Designing a minibinder for a Pseudoalteromonas STAS domain-containing protein

A methionine on a helix, with leucine and isoleucine side chains nearby, marks this site on a STAS domain-containing protein from Pseudoalteromonas. The binder is a helical miniprotein of 77 residues.

Target sequence: MFKPHGSWLYSIEPPVIYIKASGCFNREGVLGFVKEVQADLSALPGQSVKQAVINLAEFELITADSLTVAKEYFHGLKARGYERVDYISPSVIAKSMLESIWRGTDMNVHFYSTAQNYIDCYPERDYVKNWL

Starting binder: SSLAEAMRDENSRNYMQEKAKDYYEALKNSGIELSEELVELFERMFDIFERFAAGEDFSEVTDEEIALLRFARNIAQ

Predicted starting complex, target first:
Amino acid sequence: MFKPHGSWLYSIEPPVIYIKASGCFNREGVLGFVKEVQADLSALPGQSVKQAVINLAEFELITADSLTVAKEYFHGLKARGYERVDYISPSVIAKSMLESIWRGTDMNVHFYSTAQNYIDCYPERDYVKNWL
Amino acid sequence: SSLAEAMRDENSRNYMQEKAKDYYEALKNSGIELSEELVELFERMFDIFERFAAGEDFSEVTDEEIALLRFARNIAQ
């Protein structure tokens, strides 16, 4: 059993969850993140969150043995009521890996190069201003 | 730059290349269907290691290629 690696901060502002992922994630880190978010979501009316906005500007990598767990988590979002996932500032490799993960699904997935570009499209989402 | 130092040292560079290849093999075995674009990014990453083994230095490397090397260093850490 390994210690969780990776850092996360999130804010649940229904219908949106804002997530910042930092560093290198191992399997235990992905599971730790999932456990914390699901615990906080359980305190809300069912399926209150419809969209995720995920800041990857400081995300470095996920270990290869963690990819199946991450894929399963992302593929479960539709059943949990999510209608859209937005990624901000992914590296070229991270973006390509996420495109591969989501290929063939019906999730509405979008990529933005910077937080400013995101705010230009969604000026009402004030939380993203913390990522400038 | 710690990336520049790692790439100048043959042992460090070889370790990074080895770990990046191990990662790529694990990724291919993960059950995720890899896009042509993703495969090309890994192939380009491996080509940079061969170019440094042949004597290239950072003056010959593009910003995108630096990002690929940074990813490889992160794998090796």

All structures and binding effects here are predicted by computation, not measured. Each candidate is compared with the parent, the best design so far, and its changes carry forward only if it becomes the new parent.

Q: Binder N74, on helix 4, rests against target L61. Is complex formation predicted to be favoured or disfavoured by N74A?

A: Favoured, and this candidate becomes the parent. Alanine keeps the L61 contact, so the benefit may come from removing a polar amide beside a hydrophobic side chain.

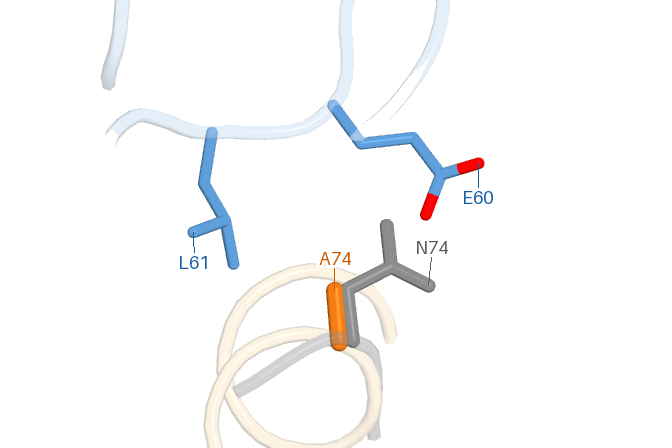
N74A near target E60 and L61, with the old side chain gray, the new one orange and target residues blue. These views use one predicted model apiece and draw its polar contacts as dashes; the text goes by what most predictions agree on, which may be fewer bonds.

Q: Binder F71, on helix 4, touches target L61, I93 and M97. Does F71D hurt predicted binding?

A: Yes, it hurts. Aspartate hydrogen-bonds to target S91 and the I93 backbone and still touches I93, as other binder residues now do. These gains apparently cannot replace the ring's packing against L61 and M97.

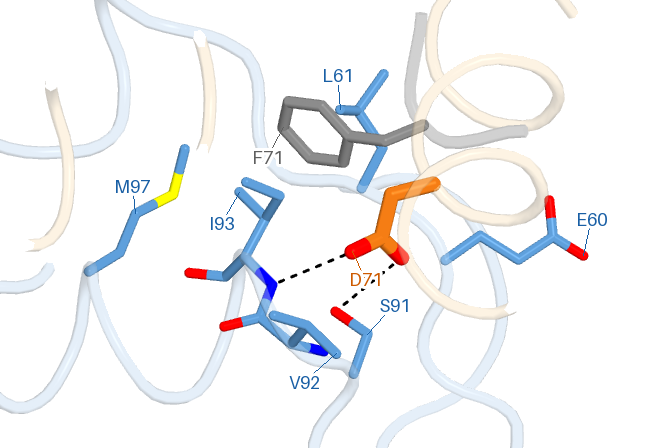
F71D with target L61, S91, I93 and M97.

Q: Binder I32, in a loop, lies against target K71, S100 and I101. How does I32Q change binding?

A: It sharply erodes predicted binding. Glutamine touches only target L67, and the backbones of binder G31 and S35 lose hydrogen bonds to K71 and S100. A hydrophobic anchor probably holds this loop in place.

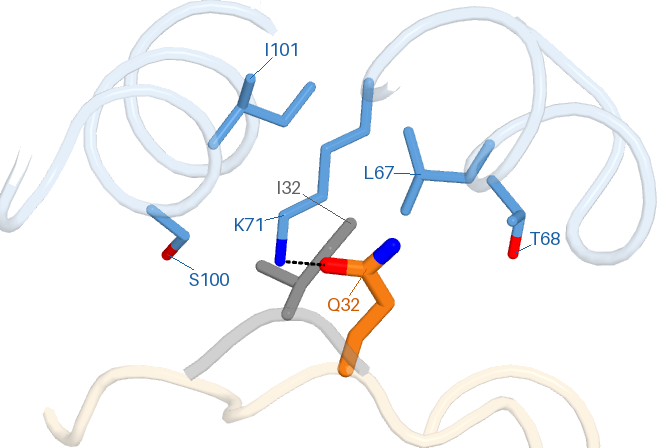
I32Q with target L67, K71, S100 and I101.

Q: Binder Y23, on helix 2, hydrogen-bonds to the target's I62 backbone and touches T63 and A64. Is Y23W something I'd regret ordering?

A: Not really; predicted binding is about the same, and the parent stays. Tryptophan keeps the hydrogen bond and meets target A64, L67 and M97. Its ring NH plausibly stands in for the tyrosine hydroxyl.

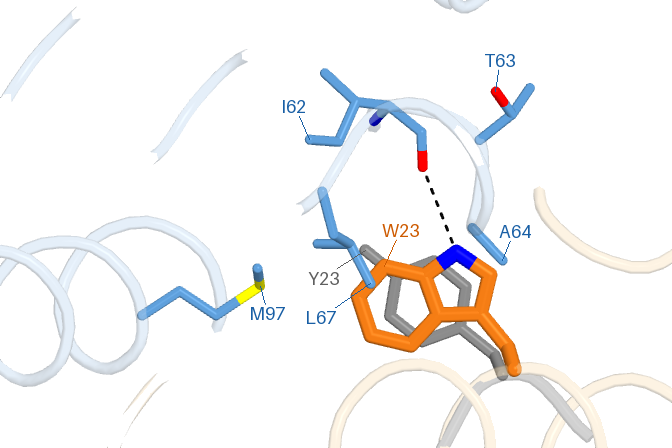
Y23W with target I62, T63, A64, L67 and M97.

Q: Binder L38, on helix 3, contacts target S96 and M97, with a backbone hydrogen bond to S96. Hypothetically, would L38Y make binding worse or better?

A: Neither, in the model, so leucine stays. Tyrosine loses the hydrogen bond but adds target I93 to its contacts, perhaps an even trade.

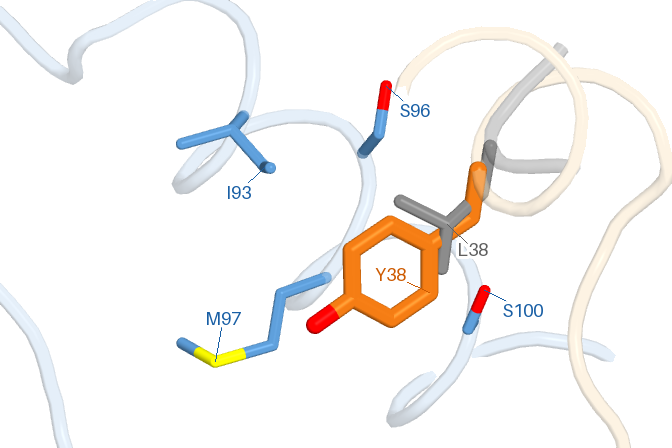
L38Y with target I93, S96 and M97.

Q: Binder loop residue S35 hydrogen-bonds to target S100 through backbone and side chain, while binder L38 sits on target S96 and M97. In the model, do S35E and L38H together tighten or loosen the complex?

A: They loosen it greatly. The binder can no longer be placed reliably, so there are no contacts to interpret, and neither change can be blamed alone.

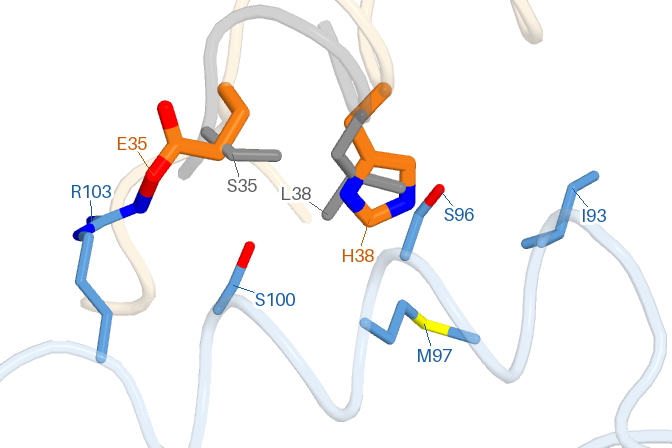
S35E and L38H with target S96, M97 and S100.

Q: Binder F71 spans target L61, I93 and M97. Is complex formation favoured or disfavoured by F71N?

A: Strongly disfavoured, by prediction. Asparagine retains only I93, and binder I32 loses touch with target S100 and I101. Lost aromatic packing is again the likely cost, this time without the hydrogen bonds that may cushion aspartate.

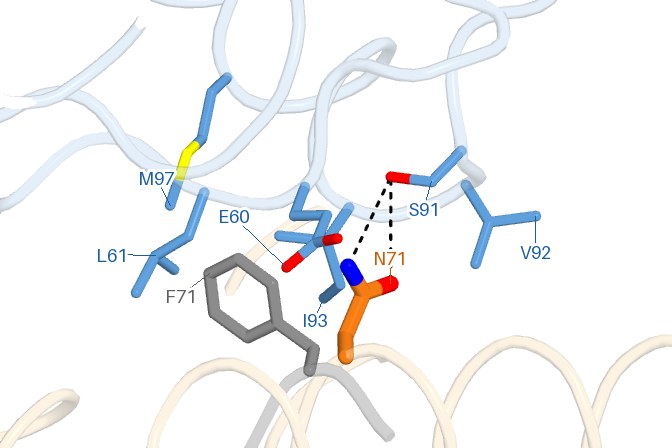
F71N with target L61, I93 and M97.

Q: Binder M45, on helix 3, only grazes target I93. Does M45E hurt binding?

A: Yes, predicted binding weakens. Glutamate makes no lasting target contact; binder E64 gains target V92, while binder I32 loses target I101. A charge may be unwelcome beside this hydrophobic patch, though the contacts do not settle it.

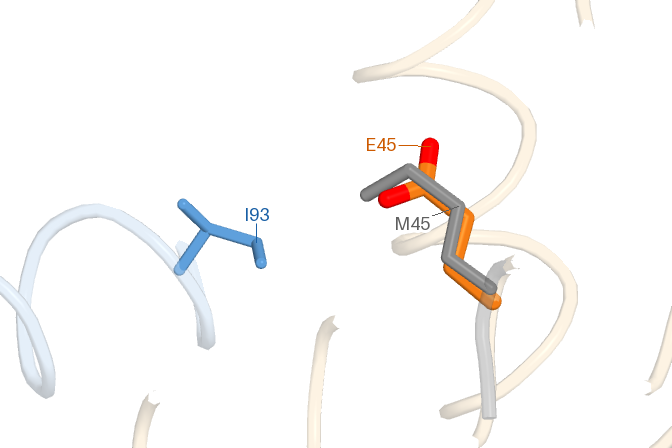
M45E with target I93.

Q: Binder A67, on helix 4, has no consistent contact with the target. Briefly, how does A67Q change binding?

A: It boosts predicted binding, making this the new parent. Glutamine lies against target V92 and hydrogen-bonds to its backbone, and binder E64 also meets V92. The longer reach seems to outweigh contacts lost at binder G31 and I32.

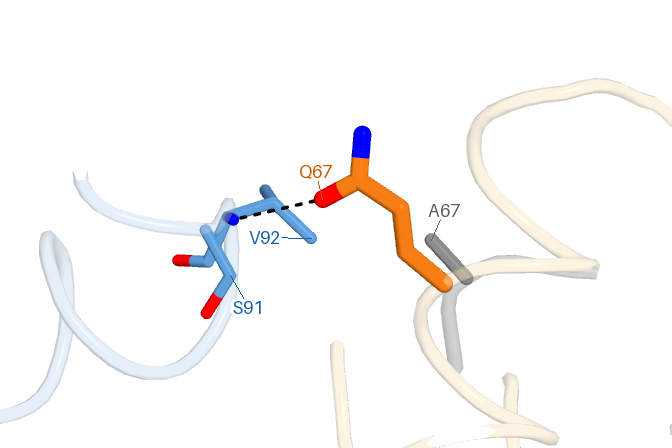
A67Q with target S91 and V92.

Q: Binder L27, on helix 2, lightly brushes target A64, L67 and M97. Would I regret ordering L27K?

A: Probably; predicted binding gets far worse, and no dependable bound arrangement emerges. One plausible reason is the cost of burying a charge among nonpolar side chains.

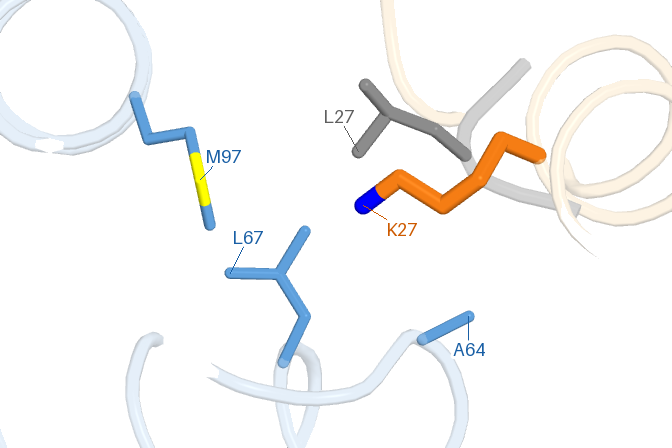
L27K with target A64, L67 and M97.

Q: Binder loop residue E33 skims target S100, and binder M45 skims target I93. Would E33A with M45W make binding worse or better?

A: Much worse, the model predicts. Alanine still skims S100, and tryptophan finds no stable target contact. Packing shifts elsewhere, and binder L38 loses its hydrogen bond to target S96. The bulky ring may disturb the binder's helices, but neither change is tested alone.

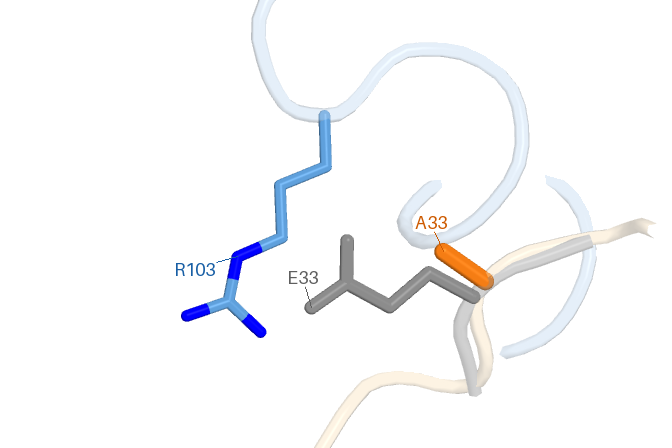
E33A with target R103.

Q: Binder Y23 hydrogen-bonds to the target's I62 backbone and, in this parent, touches T63, A64 and M97. Does Y23F tighten or loosen the modelled complex?

A: It loosens it markedly. Phenylalanine keeps T63 and A64 but loses M97 and the hydrogen bond. Since tryptophan keeps that bond and is tolerated, a donor on the ring appears important.

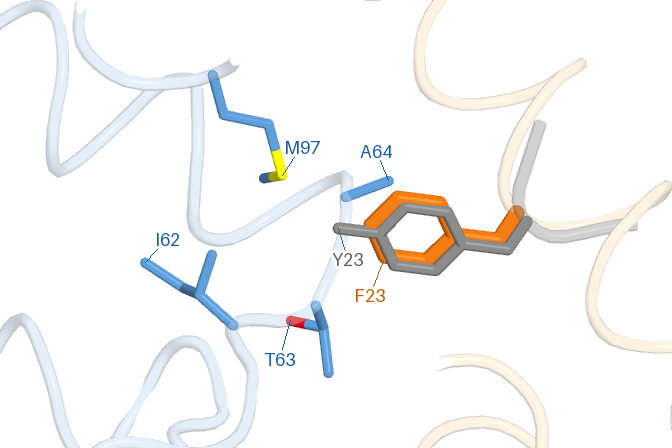
Y23F with target I62, T63, A64 and M97.

Q: Binder A26, on helix 2, just reaches target A64, and binder L68, on helix 4, rests on target I93. Is complex formation favoured or disfavoured by A26L with L68N?

A: Heavily disfavoured in the prediction. The new leucine settles against A64, but asparagine hardly reaches I93, and binder L38 and Q67 lose their hydrogen bonds to the target. Reduced hydrophobic cover on I93 or crowding at binder position 26 could be responsible.

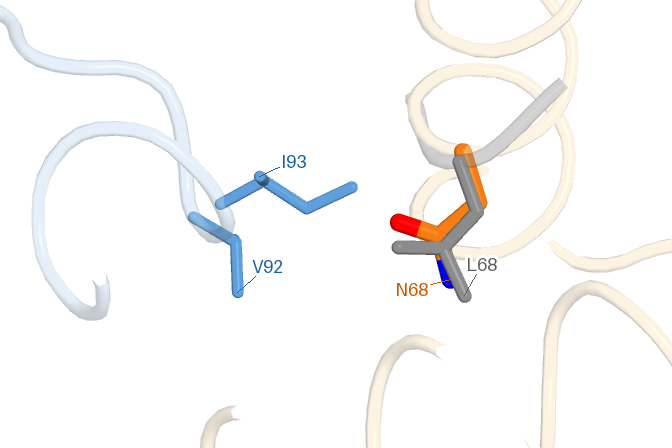
L68N with target V92 and I93.

Q: Binder L38 touches target S96 and M97, and its backbone hydrogen-bonds to S96. Does L38I hurt binding?

A: Yes, modelled binding suffers. Isoleucine keeps the packing but loses that bond, and binder S35 loses its bonds to target S100, although binder E33 gains one. Tyrosine also loses the S96 bond without penalty, so isoleucine's branching near the backbone may matter more by displacing the loop.

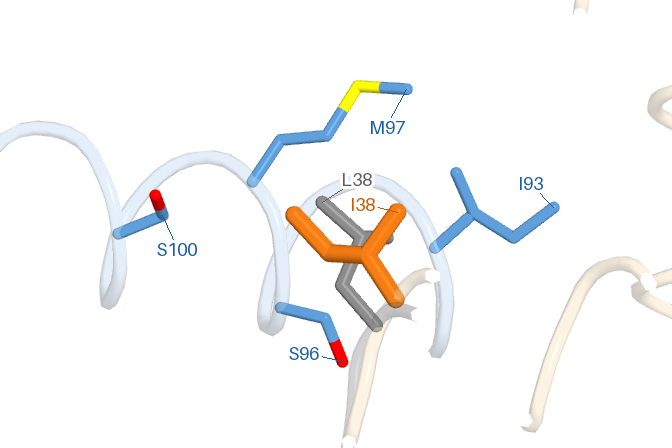
L38I with target S96, M97 and S100.

Q: Binder L68 and F71 both contact target I93, with F71 also reaching L61 and M97. How do L68Q and F71A together change binding?

A: They severely erode predicted binding. Glutamine makes no persistent contact, and alanine only grazes I93. Stripping hydrophobic bulk from helix 4 is the likely cause, though each change's share is unknown.

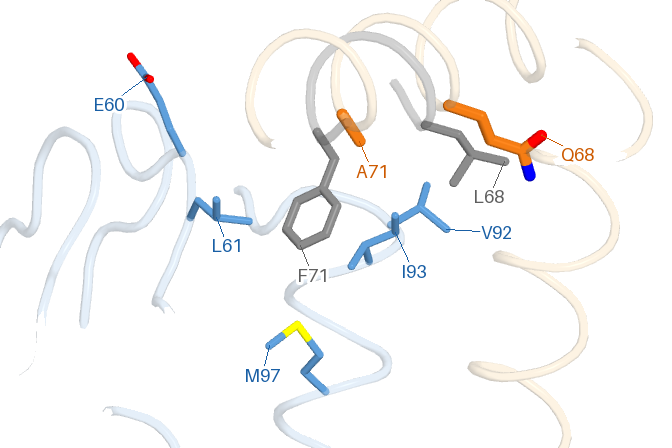
L68Q and F71A with target L61, V92, I93 and M97.

Q: Binder L41, on helix 3, lies against target V92 and I93. Is L41Y an order I'd regret?

A: Not really; expected binding is essentially unchanged, and the parent stays. Tyrosine keeps those contacts and adds target S96. Binder E37 gains a hydrogen bond to S96 while binder S35 loses one to target S100, so the effects may cancel.

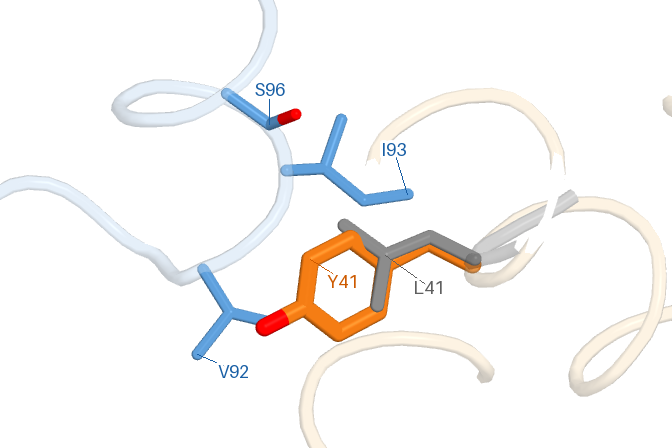
L41Y with target V92, I93 and S96.

Q: Binder S30, on helix 2, brushes target A64 and T68, and binder S35 hydrogen-bonds to target S100. Hypothetically, would S30A with S35T make binding worse or better?

A: Better, by prediction, and both are kept. Alanine meets target L67, and its backbone hydrogen-bonds to target K71. Threonine preserves the S100 bonds and adds packing there, while the backbone of binder L34 bonds to target R103. A snugger loop may explain the gain, but neither change earns the credit alone.

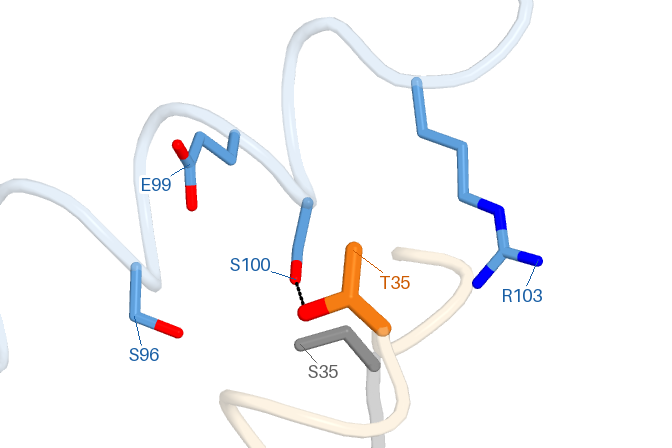
S35T with target S96, E99, S100 and R103.

The best design overall carries S30A, S35T, A67Q and N74A. It is predicted to bind far better than the starting binder, with a confidently modelled interface.

Final binder: SSLAEAMRDENSRNYMQEKAKDYYEALKNAGIELTEELVELFERMFDIFERFAAGEDFSEVTDEEIQLLRFARAIAQ

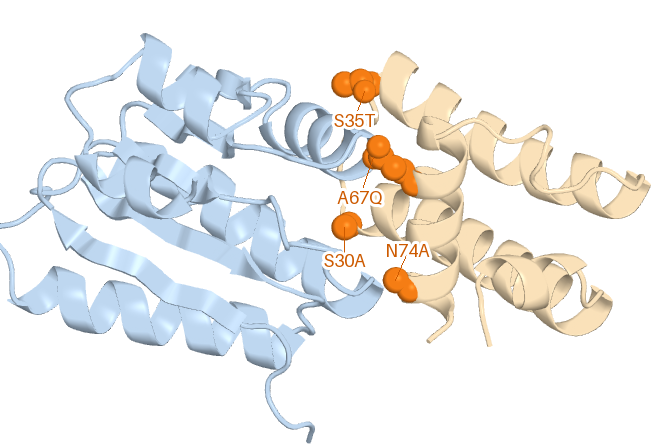
The final complex, with the target pale blue, the binder pale orange and side chains that differ from the start as orange spheres.

The predictions favour hydrophobic cover for target L61, I93 and M97, supplied by binder F71 with help from L68, F42 and L38. Binder L27 and I32 extend that cover to target L67 and I101. Binder position 23 does best with an aromatic ring that can donate a hydrogen bond to the target's I62 backbone. Around this core, the models prefer glutamine at binder position 67, alanine at 74, and alanine at 30 paired with threonine at 35. Tyrosine is tolerated at 38 or 41, without gain.

The predictions argue against small polar side chains at binder position 71, glutamine at 32, phenylalanine at 23 and isoleucine at 38. They also disfavour the charged residues tried at 27 and 45, where even a side chain in light contact with the target seems best left nonpolar.